# Substitutions in a minibinder against a Cytophagales winged helix-turn-helix regulator

The binder covered a mostly helical surface on a winged helix-turn-helix transcriptional regulator from Cytophagales. That surface ran along the target's C-terminal helix and took in two earlier stretches of the chain, with a few charged and polar side chains among many hydrophobic ones.

Target sequence: MVYNACGQKEVTTLHHDLPNYMECPAEPILKLISGKWKPQILYLASKGTLRFNSLLRQLPGSNKQSVSAALRELEDAQVLSKKVVQEKPLHIEYTITEKGQSMLSIFRLASSFA

Starting 74-residue minibinder: WFASLFKAILKILKKAIKKVKKAKKNATSATTAATITTTTTTLKTLLRKMRSFMKDFGDDDLVDDLDDLLDELD

Modelled complex:
């Protein structure tokens, strides 16, 4: 199963005969504006603490460069908090902040109007 | 980053607001009226959340746009 930008599984979103603003219309826009992986990373962070390598496995089609860039941008925007758990071997964890939870709430509500 | 994202969301919400206002004028049943009321309330909640987020972020132009949209739903 693959998660889309709105935190929905892809299996249920395949028929689009009509313009349907009640589906997840924010997904294409979010991908263009926010980068490829930010909404999905934020959703996964809401489920628990993230590690970079685990995140790569959870995002099929992603790569180290695009995920690293997305994590940096989310940290800079204060929606994720970075924690260096251990320096040798290096172990970094990411957790969602209150601002990040608010942003995710906005994404979920916005998708209901598409 | 956030400003561009929110501008895209606003385009979607503006279309939804126009449809809600049109539906309010055309509503003929209690069930349809209840759906319109729920949708309007959800739209207002979303717009207020976006406004609070952008106010903390300091983008006054987007806050003004969000206030204008909230006024249209009143």
């Amino acid at each position: 199963m693959v998660y889309n930008a709105c935190g929905q599984k892809e299996v249920t979103t395949l028929h689009h005969d009509l313009p349907n603003y009640m589906e997840c219309p924010a997904e294409p826009i979010l991908k263009l504006i926010s980068g490829k992986w930010k909404p999905q990373i934020l959703y996964l962070a809401s489920k628990g603490t993230l590690r970079f390598n685990s995140l790569l496995r959870q995002l099929p089609g992603s790569n180290k460069q695009s995920v690293s860039a997305a994590l940096r941008e989310l940290e800079d925007a204060q929606v994720l908090s970075k924690k260096v758990v251990q320096e040798k071997p290096l172990h970094i964890e990411y957790t969602i902040t209150e601002k990040g939870q608010s942003m995710l709430s906005i994404f979920r509500l916005a998708s209901s109007f598409a | 980053w956030f400003a561009s994202l929110f501008k895209a969301i606003l385009k979607i919400l503006k279309k939804a607001i126009k449809k809600v206002k049109k539906a309010k004028k055309n509503a003929t049943s209690a069930t349809t009226a209840a759906t319109i009321t729920t949708t309007t309330t959800t739209l207002k909640t979303l717009l207020r959340k976006m406004r609070s987020f952008m106010k903390d972020f300091g983008d006054d132009d987007l806050v003004d746009d969000l206030d204008d949209l909230l006024d249209e739903l009143d």

All structures and binding outcomes here were computed, and none was measured. Each mutant carried one binder substitution and was compared with the reference, meaning the best design up to that point.

## A16S

In the binder's first helix, A16 rested against target F113. With serine there, the modelled interaction was about unchanged. S16 only grazed the ring, which suggests that the alanine contact contributed little.

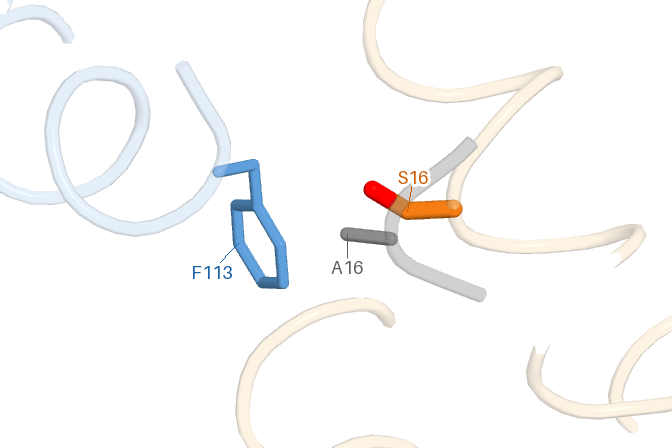
A16S beside target F113, with the old side chain in gray, the new one in orange and the target in blue. The close-ups each come from a single predicted structure, whose polar contacts are dashed; the discussion ignores those that don't recur across predictions.

## L43D

Binder L43 met the same target F113 from the second helix. Aspartate made the modelled interaction weaker, and the mutant could not be placed reliably on the target. A short, charged side chain was probably a poor replacement for leucine against an aromatic ring.

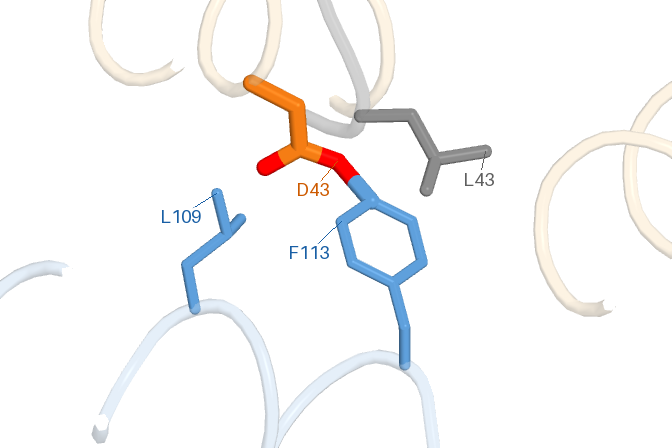
L43D with target L109 and F113.

## A16K

Lysine replaced binder A16, next to target F113. The modelled interaction stayed about level. K16 kept the F113 contact, while binder K49 lost touch with target I106. Lysine can plausibly lay its methylene groups against a ring while leaving its charge in water.

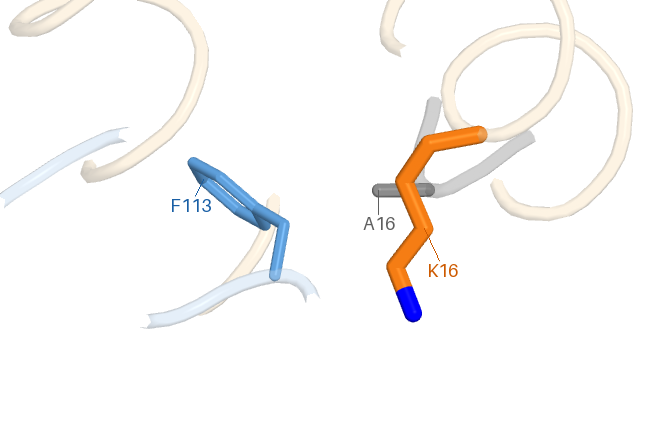
A16K with target F113.

## A8M

Binder A8, which touched target I33 from the first helix, became methionine. This made little difference to the modelled interaction. The longer side chain reached target I29 and L32 as well as I33, so wider hydrophobic contact was not in itself enough to improve the design.

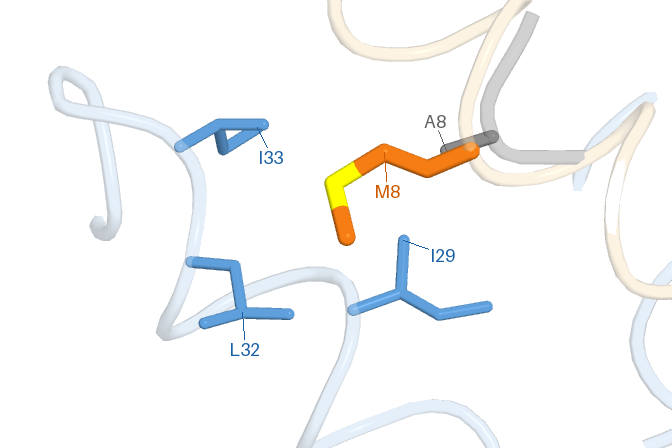
A8M with target I29, L32 and I33.

## L46I

In the second helix, binder L46 sat among target I106, L109, A110 and F113. Its isomer isoleucine left the modelled interaction much as it was. I46 retained only L109 and F113. Elsewhere, binder W1 gained target M103, binder D56 gained target K99, and binder F53 lost target I106. A hydrophobic residue of equal size seemed to be accommodated through small adjustments.

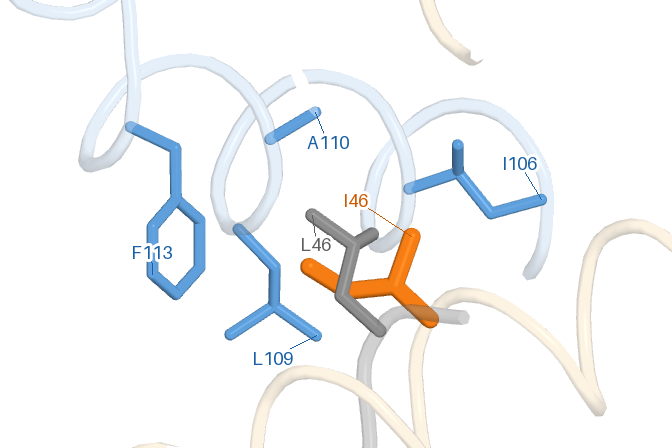
L46I with target I106, L109, A110 and F113.

## A8S

Serine took the place of binder A8 beside target I33. The modelled interaction was neither clearly stronger nor weaker. S8 touched target L32 instead, and a small polar group apparently cost little here.

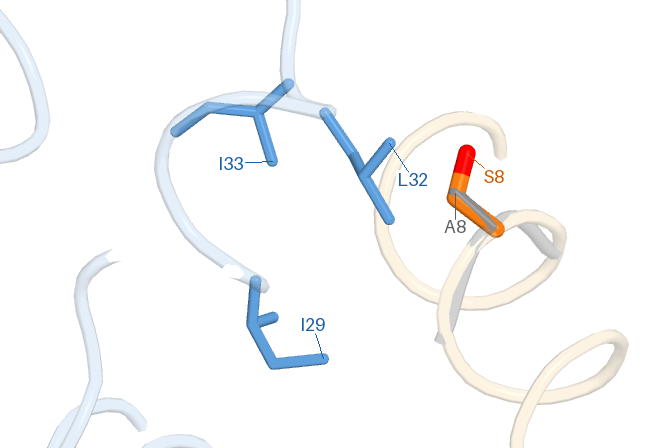
A8S with target I29, L32 and I33.

## F6L

Binder F6, in the first helix, lay against target M103 and I106. After its substitution by leucine, the modelled interaction held roughly steady. L6 made no consistent target contact, binder F2 picked up target K99, and binder K49 lost target I106. The phenyl ring may have added little, or the new F2 contact may have offset its removal.

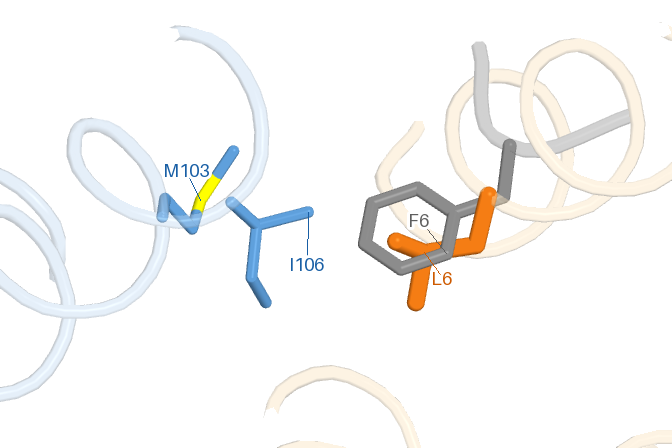
F6L with target M103 and I106.

## L43K

This mutant put lysine at binder L43, against target F113. The modelled interaction got weaker, with no dependable binding arrangement. Since both charge signs had now been unfavorable, the likelier cause was the loss of leucine's hydrophobic fit.

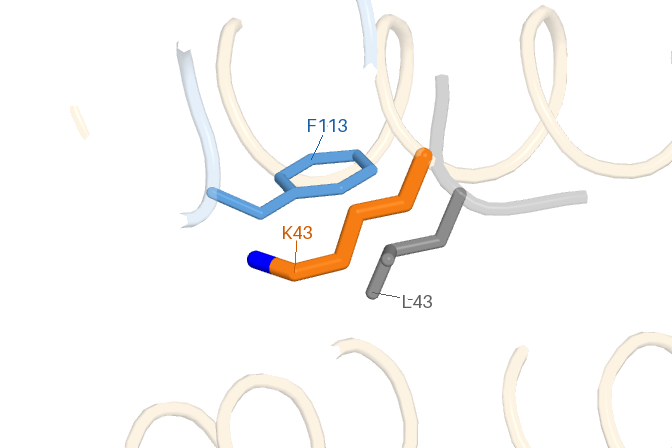
L43K with target F113.

## L46Y

Tyrosine replaced binder L46 amid target I106, L109, A110 and F113. The result was a weaker modelled interaction and a placement too uncertain to read contacts from. The long, rigid ring and its hydroxyl may not have fitted a space that accepted leucine and isoleucine.

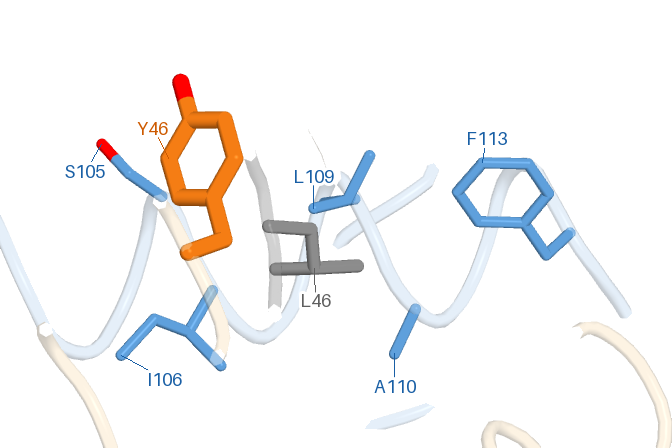
L46Y with target S105, I106, L109, A110 and F113.

## F6W

Binder F6, in contact with target M103 and I106, became tryptophan. The modelled interaction got stronger, and this mutant replaced the starting design as the reference.

W6 kept both contacts and added target F107. Binder F2 also gained target K99 and binder F57 gained target E98, while binder K49 lost target I106. The larger indole probably covered more of the hydrophobic helix face than phenylalanine or leucine could. The F2 and K49 changes had also accompanied F6L without benefit, which makes them less likely explanations.

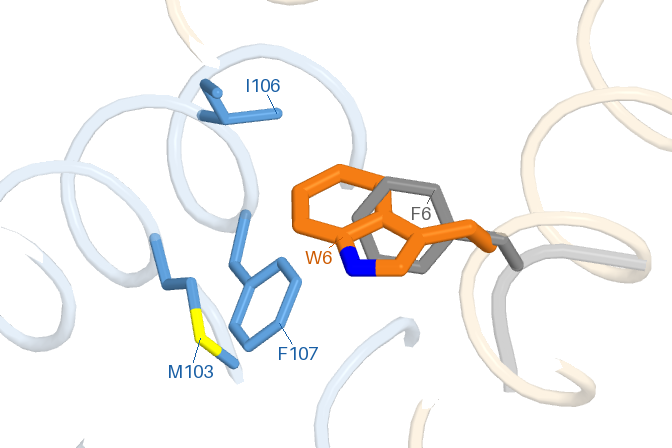
F6W with target M103, I106 and F107.

## L46A

In the F6W reference, binder L46 contacted target L109, A110 and F113. Shortening it to alanine made the modelled interaction much weaker, and no trustworthy complex emerged. A lone methyl group presumably left empty the space that leucine or isoleucine had filled.

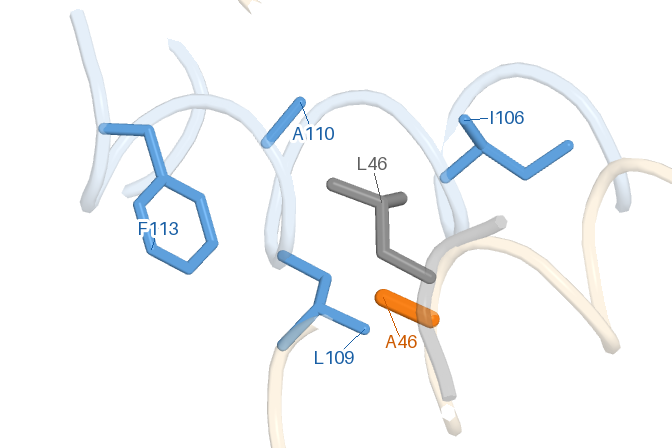
L46A laid onto the earlier design's pose, with target I106, L109, A110 and F113.

## A16F

Binder A16, now only brushing target F113, was changed to phenylalanine. The modelled interaction became far weaker. F16 touched target P25 and F113, binder I12 left F113 for target P25 and P28, and binder K19 formed a salt bridge with target E23. Unlike small serine or flexible lysine, the rigid ring may have pushed the first helix into a poorer position despite the added contacts.

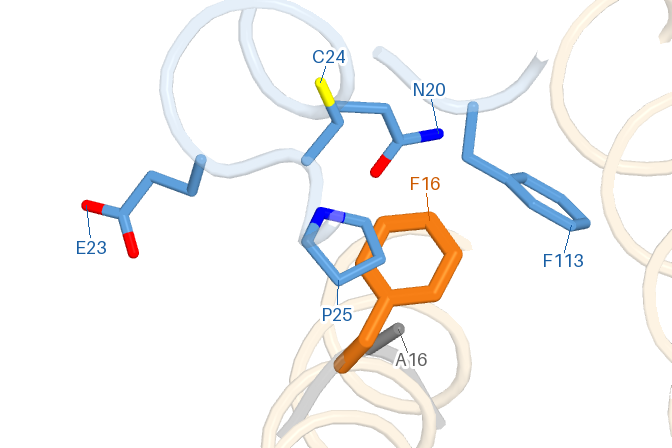
A16F with the old binder laid onto the new pose, showing target N20, E23, C24, P25 and F113.

## M50R

Binder M50 leaned on target I106 from the second helix. With arginine in its place, the modelled interaction was much weaker and the binding geometry uncertain. Burying a charged guanidinium group beside isoleucine would be costly, although one substitution could not separate the effects of charge and size.

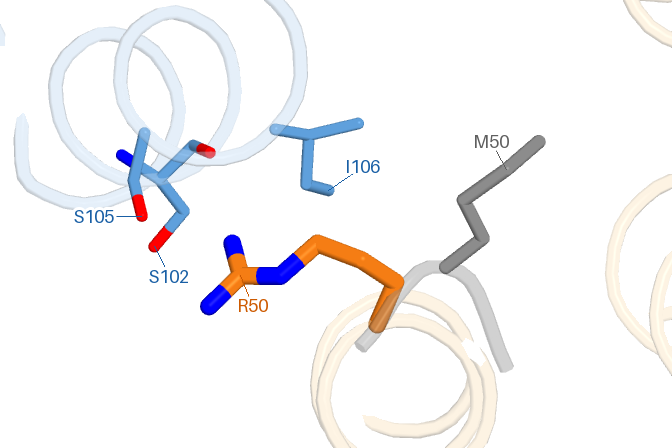
M50R laid onto the earlier design's pose, with target S102, S105 and I106.

## L43E

Glutamate was substituted for binder L43, which still contacted target F113. A far weaker modelled interaction followed, without a well-defined placement. As with aspartate and lysine, a charged group seemed unable to stand in for leucine's nonpolar surface.

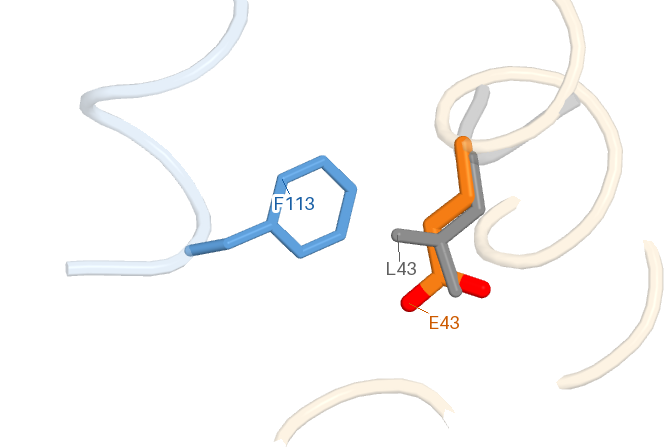
L43E laid onto the earlier design's pose, with target F113.

## I9V

In the reference, I9 of the binder's first helix touched target I29 and F107. Valine, one methylene smaller, made the modelled interaction much stronger, and F6W/I9V became the reference.

V9 made only light contact with target I29, F107 and A110, so the contacts alone did not explain the gain. One possibility is that isoleucine had crowded the interface, and trimming it let neighboring side chains settle better.

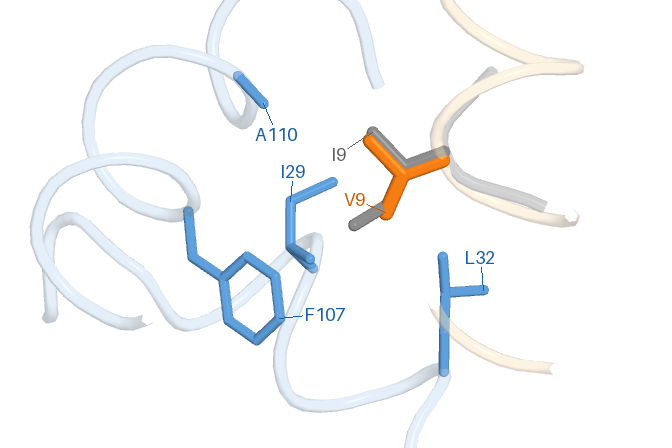
I9V with target I29, L32, F107 and A110.

## A8R

Binder A8 just skimmed target L32 in the F6W/I9V reference. Changing it to arginine gave a weaker modelled interaction, even though R8 lay against L32 and hydrogen-bonded to its backbone. Binder I12 also gained target L32, and binder T45 gained target L109. Uncharged methionine and serine had been tolerated in the starting design, so the cost of bringing a charge to this hydrophobic patch may have outweighed the new contacts.

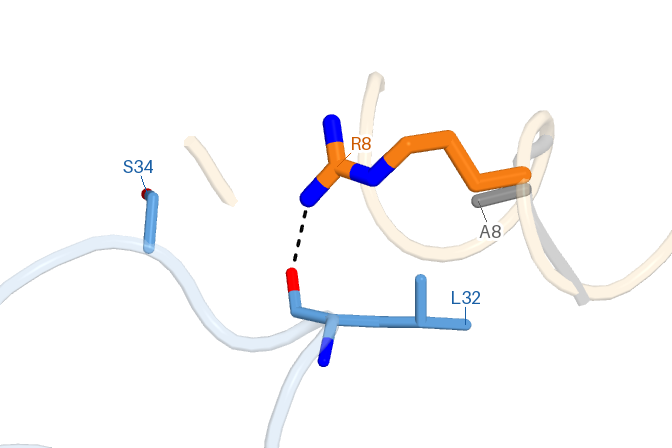
A8R with target L32 and S34.

## L46A in the F6W/I9V background

Alanine again replaced binder L46, whose partners were still target L109, A110 and F113. The modelled interaction turned out much weaker here too, and the binder's position could not be established. I9V apparently did nothing to relieve the need for hydrophobic bulk at this position.

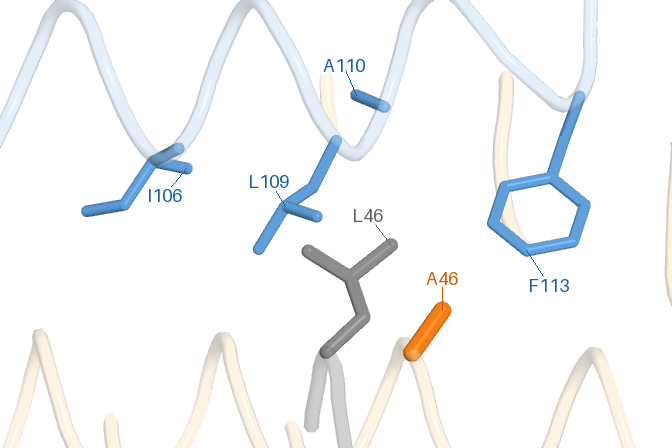
L46A with target I106, L109, A110 and F113.

## L43V

Binder L43, against target F113, became valine. This left the modelled interaction far weaker, although V43 still touched F113. Hydrophobicity alone therefore seemed insufficient. Valine has less reach than leucine and is less favorable in helices, and either could have mattered, but the contacts did not reveal the cause.

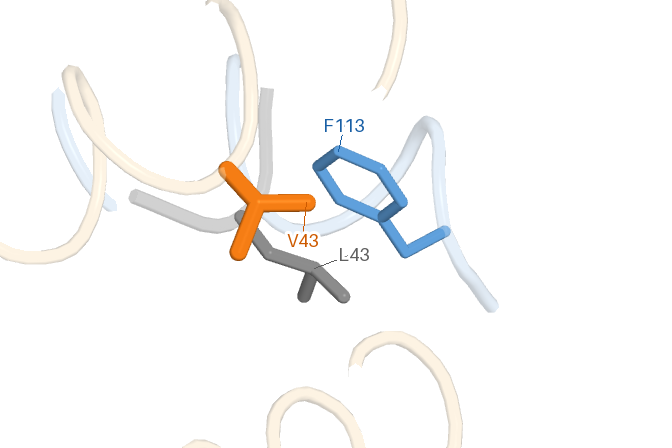
L43V with target F113.

## L5G

Binder L5, early in the first helix, nestled against target L32, I33 and F107. With glycine there, the modelled interaction got much weaker. G5 retained only a faint contact with I33. Removing the side chain probably opened a gap, and glycine's flexibility may also have loosened the helix.

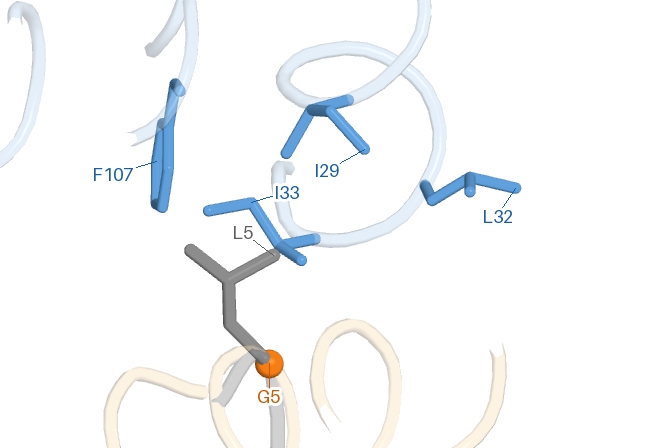
L5G with target I29, L32, I33 and F107.

## F6W/I9V and what the target wanted

The best design overall carried F6W/I9V. Its modelled interaction was much stronger than that of the starting design, and its interface was predicted with confidence.

Final sequence: WFASLWKAVLKILKKAIKKVKKAKKNATSATTAATITTTTTTLKTLLRKMRSFMKDFGDDDLVDDLDDLLDELD

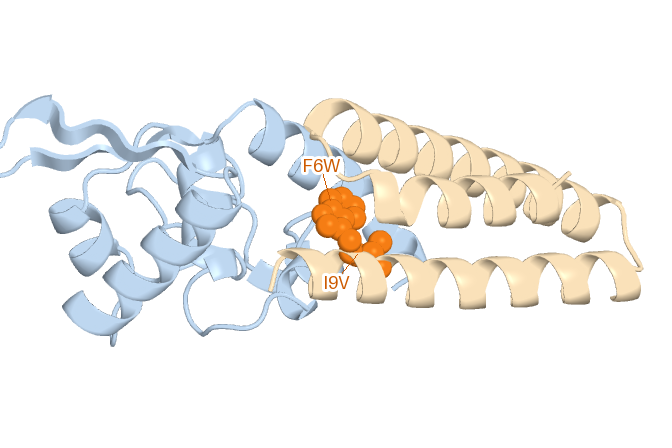
The whole final complex, with the target in pale blue, the binder in pale orange and the F6W/I9V side chains as orange spheres.

The predictions favored a hydrophobic face spread over two binder helices. At one end, binder W1 lay among target I33, K38, E73, L74 and A77 and hydrogen-bonded to the E73 backbone, while binder F2, F53 and F57 gathered around target K99. At the other, binder I12, L13, A16, T42, L43 and L46 surrounded target F113. W1, F2, I12, L13, T42, F53 and F57 were never substituted, so their roles rested on modelled contacts alone.

Among the binder positions tested, the predictions favored leucine at 43 against target F113, and leucine or isoleucine at 46 against target L109 and F113. They also favored keeping leucine at 5 and methionine at 50. Near target F107, the preferred combination was a large tryptophan at 6 with a compact valine at 9. Alanine was sufficient at 8 and 16, where some alternatives were tolerated but none helped.

The changes to avoid, according to the predictions, were charged residues or valine at 43, alanine or tyrosine at 46, arginine at 8 or 50, phenylalanine at 16 and glycine at 5. Across this surface, nonpolar side chains of a fitting size and shape were a better guide to predicted binding than added contacts.